Side-chain swaps in a minibinder for a TACK-group pyridoxamine 5'-phosphate oxidase

The target is pyridoxamine 5'-phosphate oxidase from the TACK group of archaea, or possibly one domain of that protein: MKIDNLKSSLAKETEIELVVTGRKSRKLIPRPVWFVLKGTELLLLPVTGTNSQWYKNILQDPRVKIKSKGQSITGKLHPIAGKKEVGEVIRLFEEKYGPRDIKRYYPNPNVAASLPLD

The starting design is an 80-residue helical minibinder: QSLSEKLIKLINGIKEDLKKEGLSDAEAEKKTDELHAAVVDKIPESDPEYKKILSMSRSEALAELSKKAAEYREQQKRPQ

This is the structural model for those sequences.
């Protein structure tokens, strides 16, 4: 699948499907996530931070699939734990989704993650 | 054998039962993947719920696991 088609499709979307590997079962687990595109990076923000199941799963196995509108891409999801870097991800989420929704849905956003698309 | 391994084995047995009841391989896999996600990959082995489920009859375990999968599905309606 061409990366440009995926990026164009993602630019129009509010929600995508993230597929991770279960850390004990080794089964593929799809879940809805919000995201922000920044250049060639797809940025994710776990709703419950380090307590999020998909975040715990990617610590064990960082290989993921992103699915949107019948298109998909695989890659390695990289944790972001630095306070400054996480703060920048939060700001980008606030720009896309609005500060009110981010404050309401993300009670303790202490980590983020990045998927390079290139 | 760890409690996680015992629970995975139980769920795999449930998958085979579903296929005997007429579900396709894909349908049975899909139904039991939710059980893995809702319980095996979520609940810590130290939680008493692990041993409780493993002590149940198979039909009781399926009912309890299905209840947890339904709670899991409800949670998955929101972005994670």
């Amino acid at each position: 699948m061409k990366i440009d088609n995926l990026k164009s499709s993602l630019a129009k979307e509010t929600e995508i499907e993230l597929v991770v590997t279960g850390r004990k079962s080794r089964k593929l687990i799809p879940r809805p996530v919000w995201f922000v595109l920044k250049g060639t990076e797809l940025l994710l923000l776990p709703v419950t931070g380090t307590n999020s199941q998909w975040y715990k799963n990617i610590l064990q196995d960082p290989r993921v699939k992103i699915k949107s509108k019948g298109q998909s891409i695989t890659g390695k999801l990289h944790p972001i734990a630095g306070k400054k870097e996480v703060g920048e991800v939060i700001r980008l989420f606030e720009e896309k989704y609005g500060p009110r929704d981010i404050k309401r849905y993300y009670p303790n956003p202490n980590v983020a993650a990045s998927l390079p698309l290139d | 054998q760890s409690l996680s391994e015992k629970l995975i084995k139980l769920i795999n047995g449930i998958k085979e039962d579903l296929k005997k009841e007429g579900l396709s391989d894909a349908e049975a896999e899909k139904k039991t993947d939710e059980l893995h996600a809702a319980v095996v990959d979520k609940i810590p082995e130290s939680d008493p719920e692990y041993k409780k489920i493993l002590s149940m009859s198979r039909s009781e375990a399926l009912a309890e696991l299905s209840k947890k999968a339904a709670e899991y599905r409800e949670q998955q309606k929101r972005p994670q």

The site centers on the target stretch from G22 to W34, which runs from a strand through a loop (R23, K24, S25) into another strand, and extends to V47 and the helical Q53 and W54. It is rich in lysine and arginine, with nonpolar surface at I29, P32, V33 and W34. The binder lays helix 2 against target residues 22 to 29, while helix 4 and the C-terminal tail meet R31 to W34.

Every structure and binding outcome here is a computed prediction, with no experimental measurement behind it. Each mutant is made from, and compared with, the best design so far, called the working design. Swaps are always in the binder.

1. Here is the takeaway for I43E: predicted binding holds about steady. Binder I43, in the loop after helix 2, makes a backbone hydrogen bond to target K24. The glutamate gives this up for salt bridges with target R23 and K56, and binder E45 pairs with K24. The gains and the loss may roughly cancel, and the working design keeps I43.

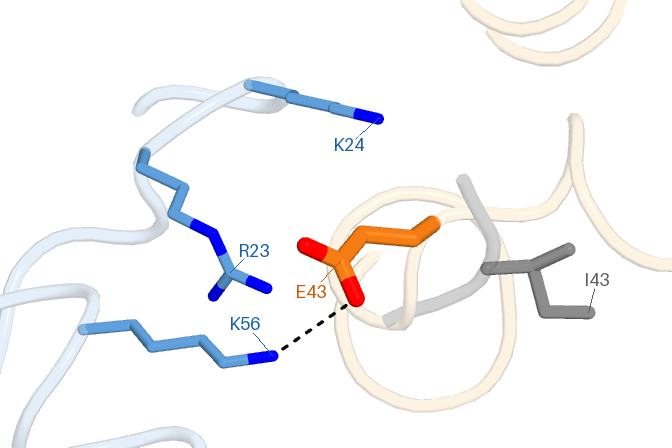
I43E beside target R23, K24 and K56, with the old side chain in gray, the new one in orange and target residues in blue. In every panel, a dashed line is a polar contact in that particular model; a bond that most other predictions lack is treated as absent in the text.

2. As a result of S4E, predicted affinity decreases sharply. Binder S4, in helix 1, only grazes target K24, yet the mutant cannot be placed reliably on the target. An acid near a lysine would seem a good match, so the contacts do not explain the loss. S4 stays.

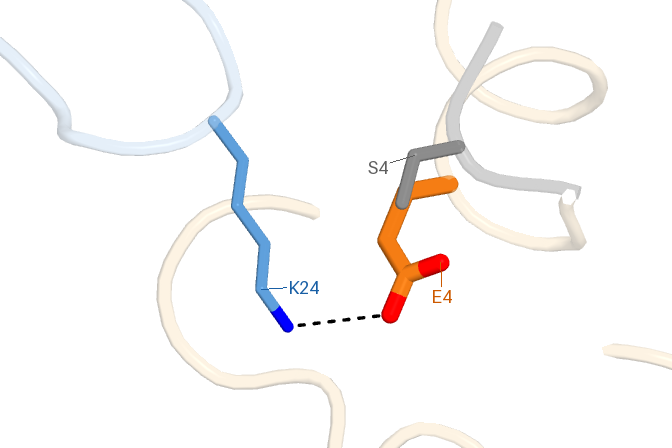
S4E and target K24.

3. D41E/P79Y is predicted to be strongly unfavorable against the target. Binder D41, in helix 2, hydrogen-bonds to the backbone of target R23, K24 and S25 and to the S25 side chain, while nestling against G22 and I29. Binder P79, in the tail, rests on target V33 and W34. No dependable binding mode emerges for the mutant. A longer acid could overshoot the loop backbone, and tyrosine lacks proline's compact rigidity, but the effects cannot be separated. Neither swap is kept.

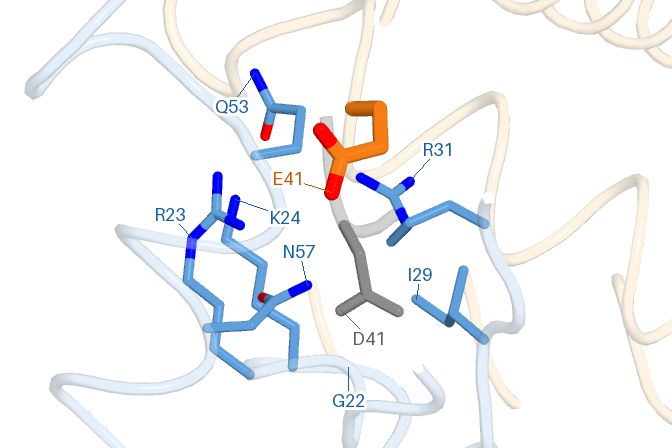
D41E, with the mutant laid onto the earlier design's pose, near target G22, R23, K24, I29, R31 and Q53.

4. For Y72M, the takeaway is that predicted binding deteriorates. Binder Y72, in helix 4, hydrogen-bonds to target R31, whereas methionine makes no lasting contact. Binder Q76 now leans on R31, and binder R78 comes close to the like-charged target R104. The lost bond and the added repulsion may both contribute, and Y72 is retained.

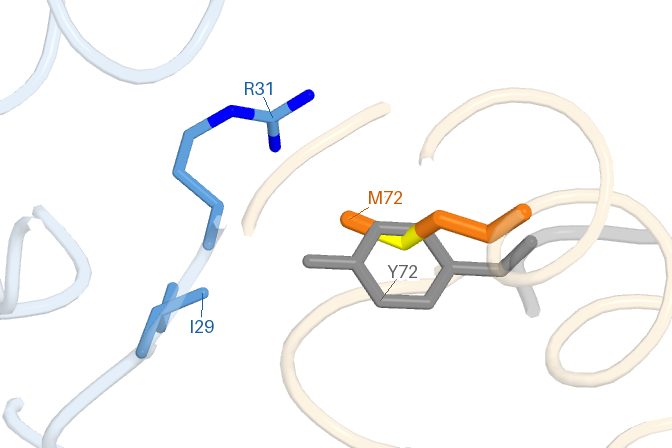
Y72M with target I29 and R31.

5. With E29W, computed affinity falls steeply. Binder E29, in helix 2, forms a salt bridge with target K27, and the tryptophan mutant has no well-defined position on the target. The swap removes the lysine's charge partner and substitutes a bulky ring, either of which could unsettle the interface. It is discarded.

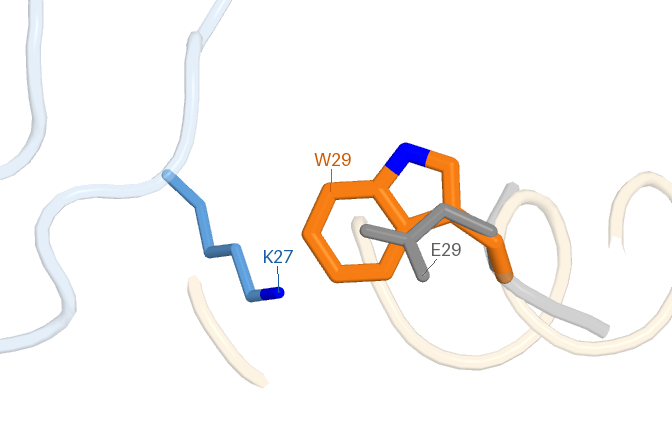
E29W near target K27, with the mutant laid onto the earlier design's pose.

6. V40I rates as strongly unfavorable for predicted binding. Binder V40, in helix 2, sits against target K24 and S25, and with isoleucine the modelled complex becomes uncertain. The side chain grows by only one carbon, which suggests a tight fit against this loop. V40 remains.

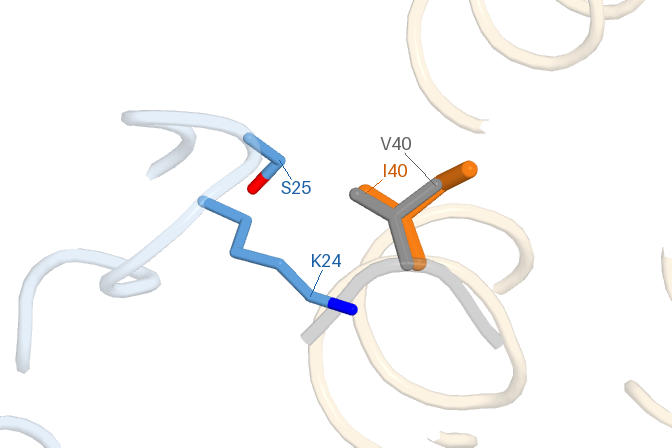
V40I against target K24 and S25.

7. The result for Y72W is that predicted binding improves. The tyrosine's hydrogen bond to target R31 gives way to light contact between the indole and target I29, P30 and R31. Binder Q76 also settles against R31, but it does so in the methionine mutant too, so that is unlikely to be the whole cause. The broad ring may cover this partly nonpolar strand better, although the contacts are faint. W72 enters the working design.

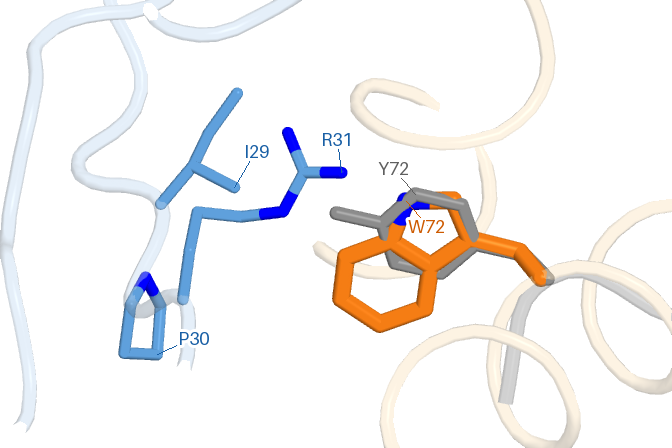
Y72W beside target I29, P30 and R31.

8. Following D33N/R78E, expected affinity drops sharply. In the working design, binder D33 in helix 2 forms a salt bridge with target K27, and binder R78 in the tail brushes target P32 and Y105. The mutant finds no reliable placement. Neutralizing a partner of K27 is a plausible cause, but the charge reversal in the tail may matter as well. Both swaps are dropped.

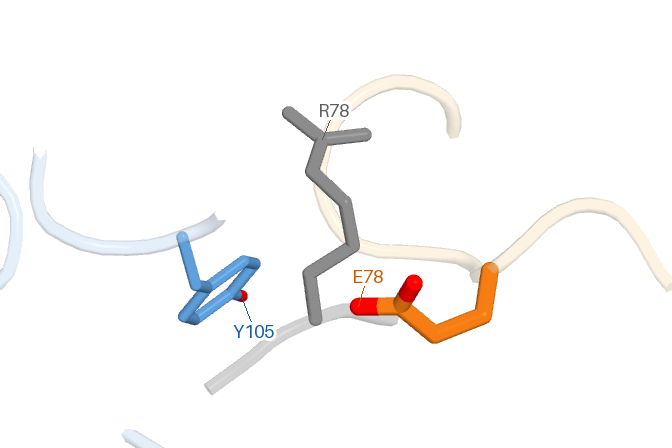
R78E near target Y105, with the mutant laid onto the earlier design's pose.

9. Against this target, W72F is predicted to be highly unfavorable. Phenylalanine does not sustain the indole's light contact with target I29, P30 and R31, and binder Q80 loses its hydrogen bond to R31 and its contact with P32. An aromatic ring alone is apparently insufficient. Tyrosine may reach the strand through its hydroxyl and tryptophan through its size, while phenylalanine and methionine fail to engage it. W72 stays.

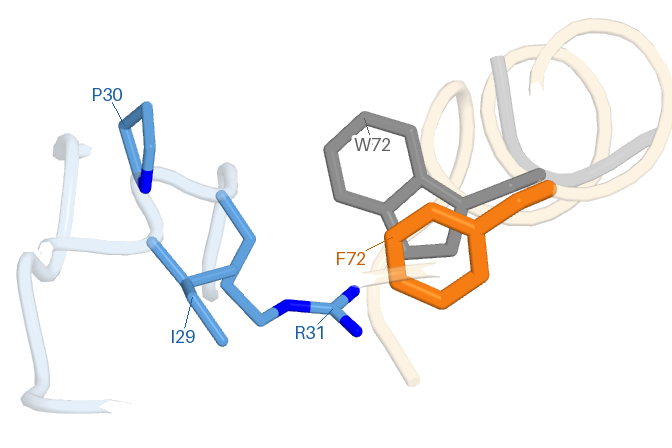
W72F with target I29, P30 and R31.

10. The takeaway for K42D is that modelled binding improves. Binder K42, at the end of helix 2, lies against target Q53. Aspartate keeps that contact and adds a backbone hydrogen bond to Q53 and a salt bridge with target R31. Binder V40 and Y50 gain hydrogen bonds to target K24, the former through the backbone. Binder Q76 lets go of R31, and Q80 loses its hydrogen bond to it. Replacing a positive charge with a negative one beside an arginine probably outweighs these losses, and D42 is carried forward.

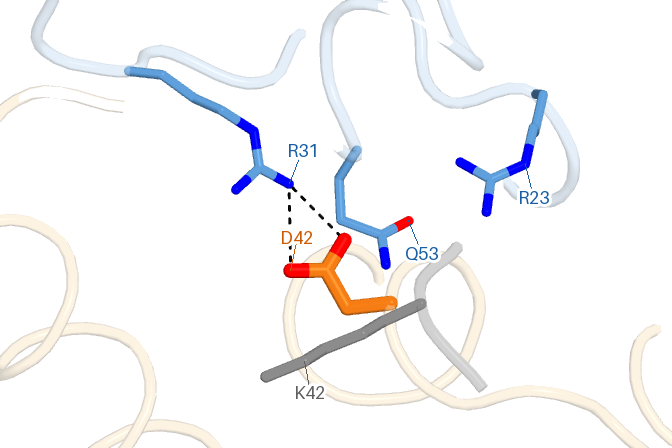
K42D among target R23, R31 and Q53.

11. As a result of A37L/E45M, predicted affinity decreases greatly. At binder position 37 in helix 2, leucine contacts target I29 just as alanine does, while methionine at loop position 45 loses the glutamate's slight contact with target K24. Binder H36 comes away from target S25, and the backbone hydrogen bonds from V40 to K24 and from D42 to Q53 disappear. The larger leucine may push the helix outward, though the lost acid could also contribute. Neither swap is adopted.

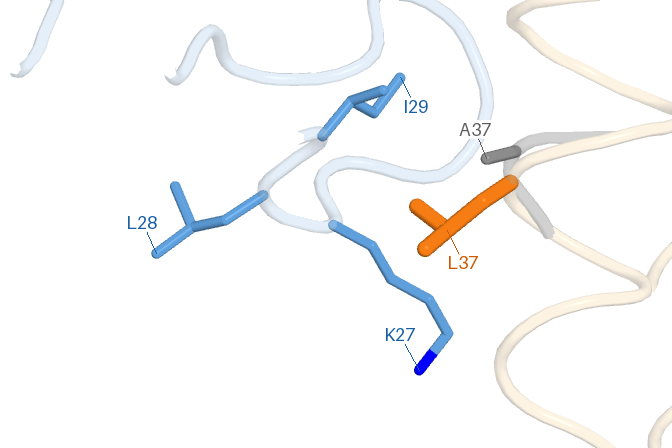
A37L beside target K27, L28 and I29.

12. S4Y/P79F is strongly unfavorable in the predictions. Large rings replace binder S4, at the fringe of target K24, and binder P79, which lies on target V33 and W34. No trustworthy arrangement of the complex results. This echoes mutant 3, which also has an aromatic at 79, but position 4 is sensitive on its own in mutant 2, so the cause is unresolved. The working design is unchanged.

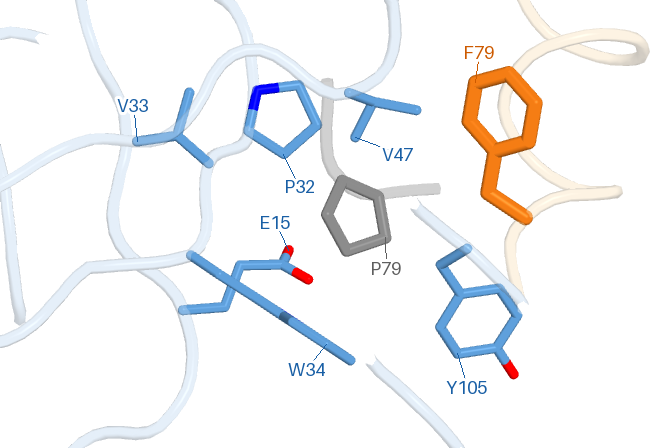
P79F, with the mutant laid onto the earlier design's pose, near target E15, P32, V33, W34, V47 and Y105.

13. For I43F, the finding is that predicted binding deteriorates. The backbone hydrogen bond from binder position 43 to target K24 fades to a glancing contact, and binder Y50, in helix 3, loses its own bond to K24. Glutamate also gives up the backbone bond, but it brings salt bridges, whereas phenylalanine seems to offer nothing in return. I43 is kept.

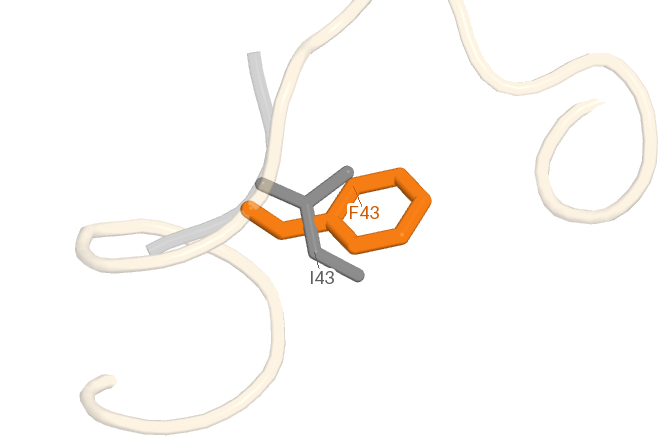
I43F, with no target residue close enough to be drawn.

14. With E29D/H36E, computed affinity decreases sharply. The shorter acid at binder position 29 loses the salt bridge with target K27, while glutamate at 36, also in helix 2, lies against target S25 and K27 as histidine does. Binder S4 moves onto target K24, but the hydrogen bonds from D42 to Q53 and from Y50 to K24 are lost. Aspartate probably cannot reach the lysine, although H36E may share responsibility. Both swaps are set aside.

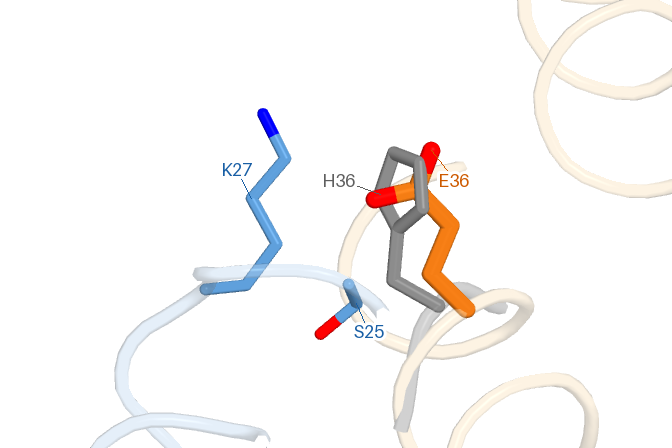
H36E against target S25 and K27.

15. R78K has essentially no predicted effect on binding to the target. Arginine and lysine at this position in the binder's tail both just skim target P32. The swap preserves the charge and the marginal contact, which is consistent with the result. The working design retains R78.

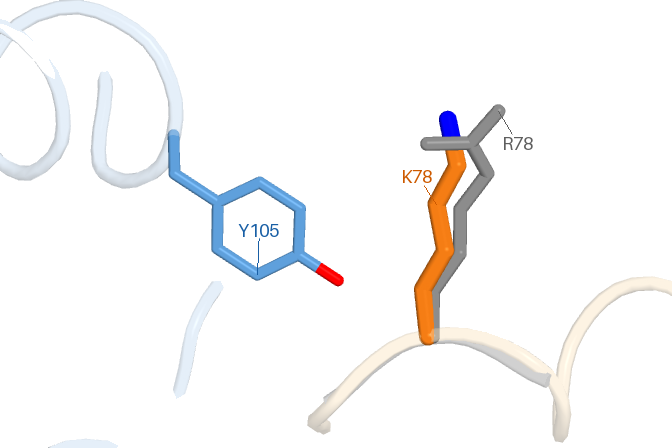
R78K and target Y105.

16. Here is the takeaway for E29A: predicted binding deteriorates. Alanine at binder position 29 loses the salt bridge with target K27 and makes no other persistent contact. Because it adds no bulk, this is the cleanest evidence that the glutamate itself contributes. The tryptophan and aspartate mutants also lack this side chain, and their larger losses may reflect added bulk and the accompanying swap, respectively. E29 stays.

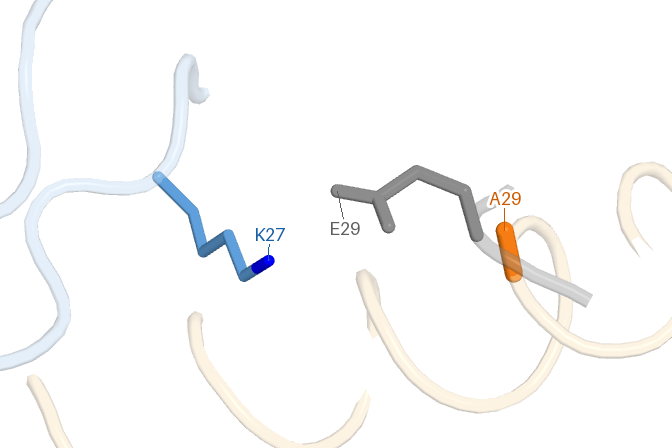
E29A and target K27.

17. As a result of L35F/H36N, predicted affinity increases. Binder position 35, in helix 2, has no sustained target contact as either leucine or phenylalanine. Asparagine at 36 lies against target S25 and K27, as histidine does, and binder Q76 gains contact with target P32. These small differences do not clearly explain the gain. Phenylalanine might support the binder's own fold, or the smaller asparagine might fit better, but neither is tested alone. Both swaps join the working design.

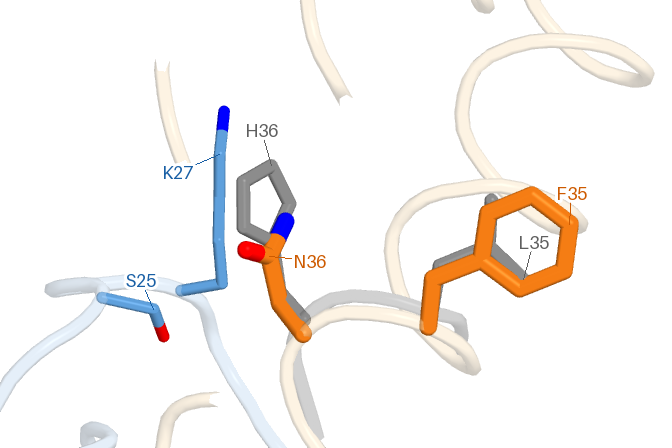
L35F and H36N, with target S25 and K27.

The best design overall carries L35F/H36N/K42D/Y72W. It is predicted to bind far better than the starting design, and its interface is modelled with confidence. Its sequence is: QSLSEKLIKLINGIKEDLKKEGLSDAEAEKKTDEFNAAVVDDIPESDPEYKKILSMSRSEALAELSKKAAEWREQQKRPQ

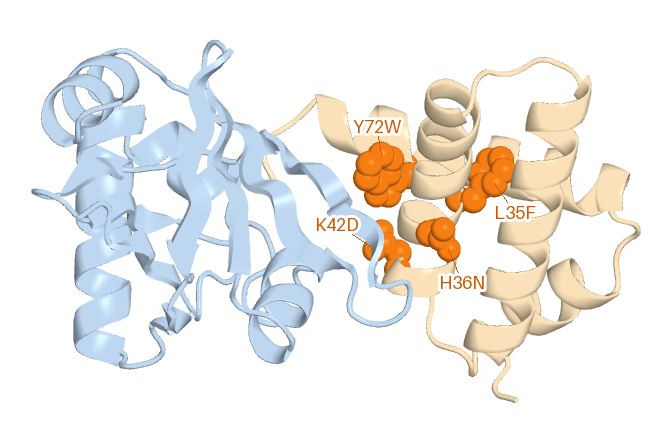
The whole final complex, with the target in pale blue, the binder in pale orange and the side chains that differ from the start as orange spheres.

For this target, the predictions favor a closely fitting helix 2 with precisely placed acids. Glutamate at binder position 29 reaches target K27, and aspartate at 42 pairs with target R31 while touching Q53. Aspartate at 41 holds the backbone of the target's R23 to S25 loop, although it is never swapped alone. Around these acids, compact side chains appear to suit the surface: asparagine at 36 (alongside F35), alanine at 37 against target I29, and valine at 40 against K24 and S25. Target K24 also takes hydrogen bonds from the binder backbone at 40 and 43 and from Y50.

On the other side of the interface, the predictions favor tryptophan at binder position 72, which rests on target I29 and R31 in the final model. The tail keeps P79 on target V33 and W34, and Q80 makes backbone hydrogen bonds with P32, V47 and W54. Lysine is tolerated at 78, as is glutamate at 43.

The predictions argue against removing the glutamate at 29, enlarging V40, or placing phenylalanine at 43 and phenylalanine or methionine at 72. Leucine at 37, aromatics at 79 and loss of the acids at 33 and 45 are suspect, but only from paired swaps. Negative charge is not enough by itself despite the basic site, since glutamate at position 4 is strongly disfavored. Acids appear to help where they can reach a specific partner without disturbing the fit.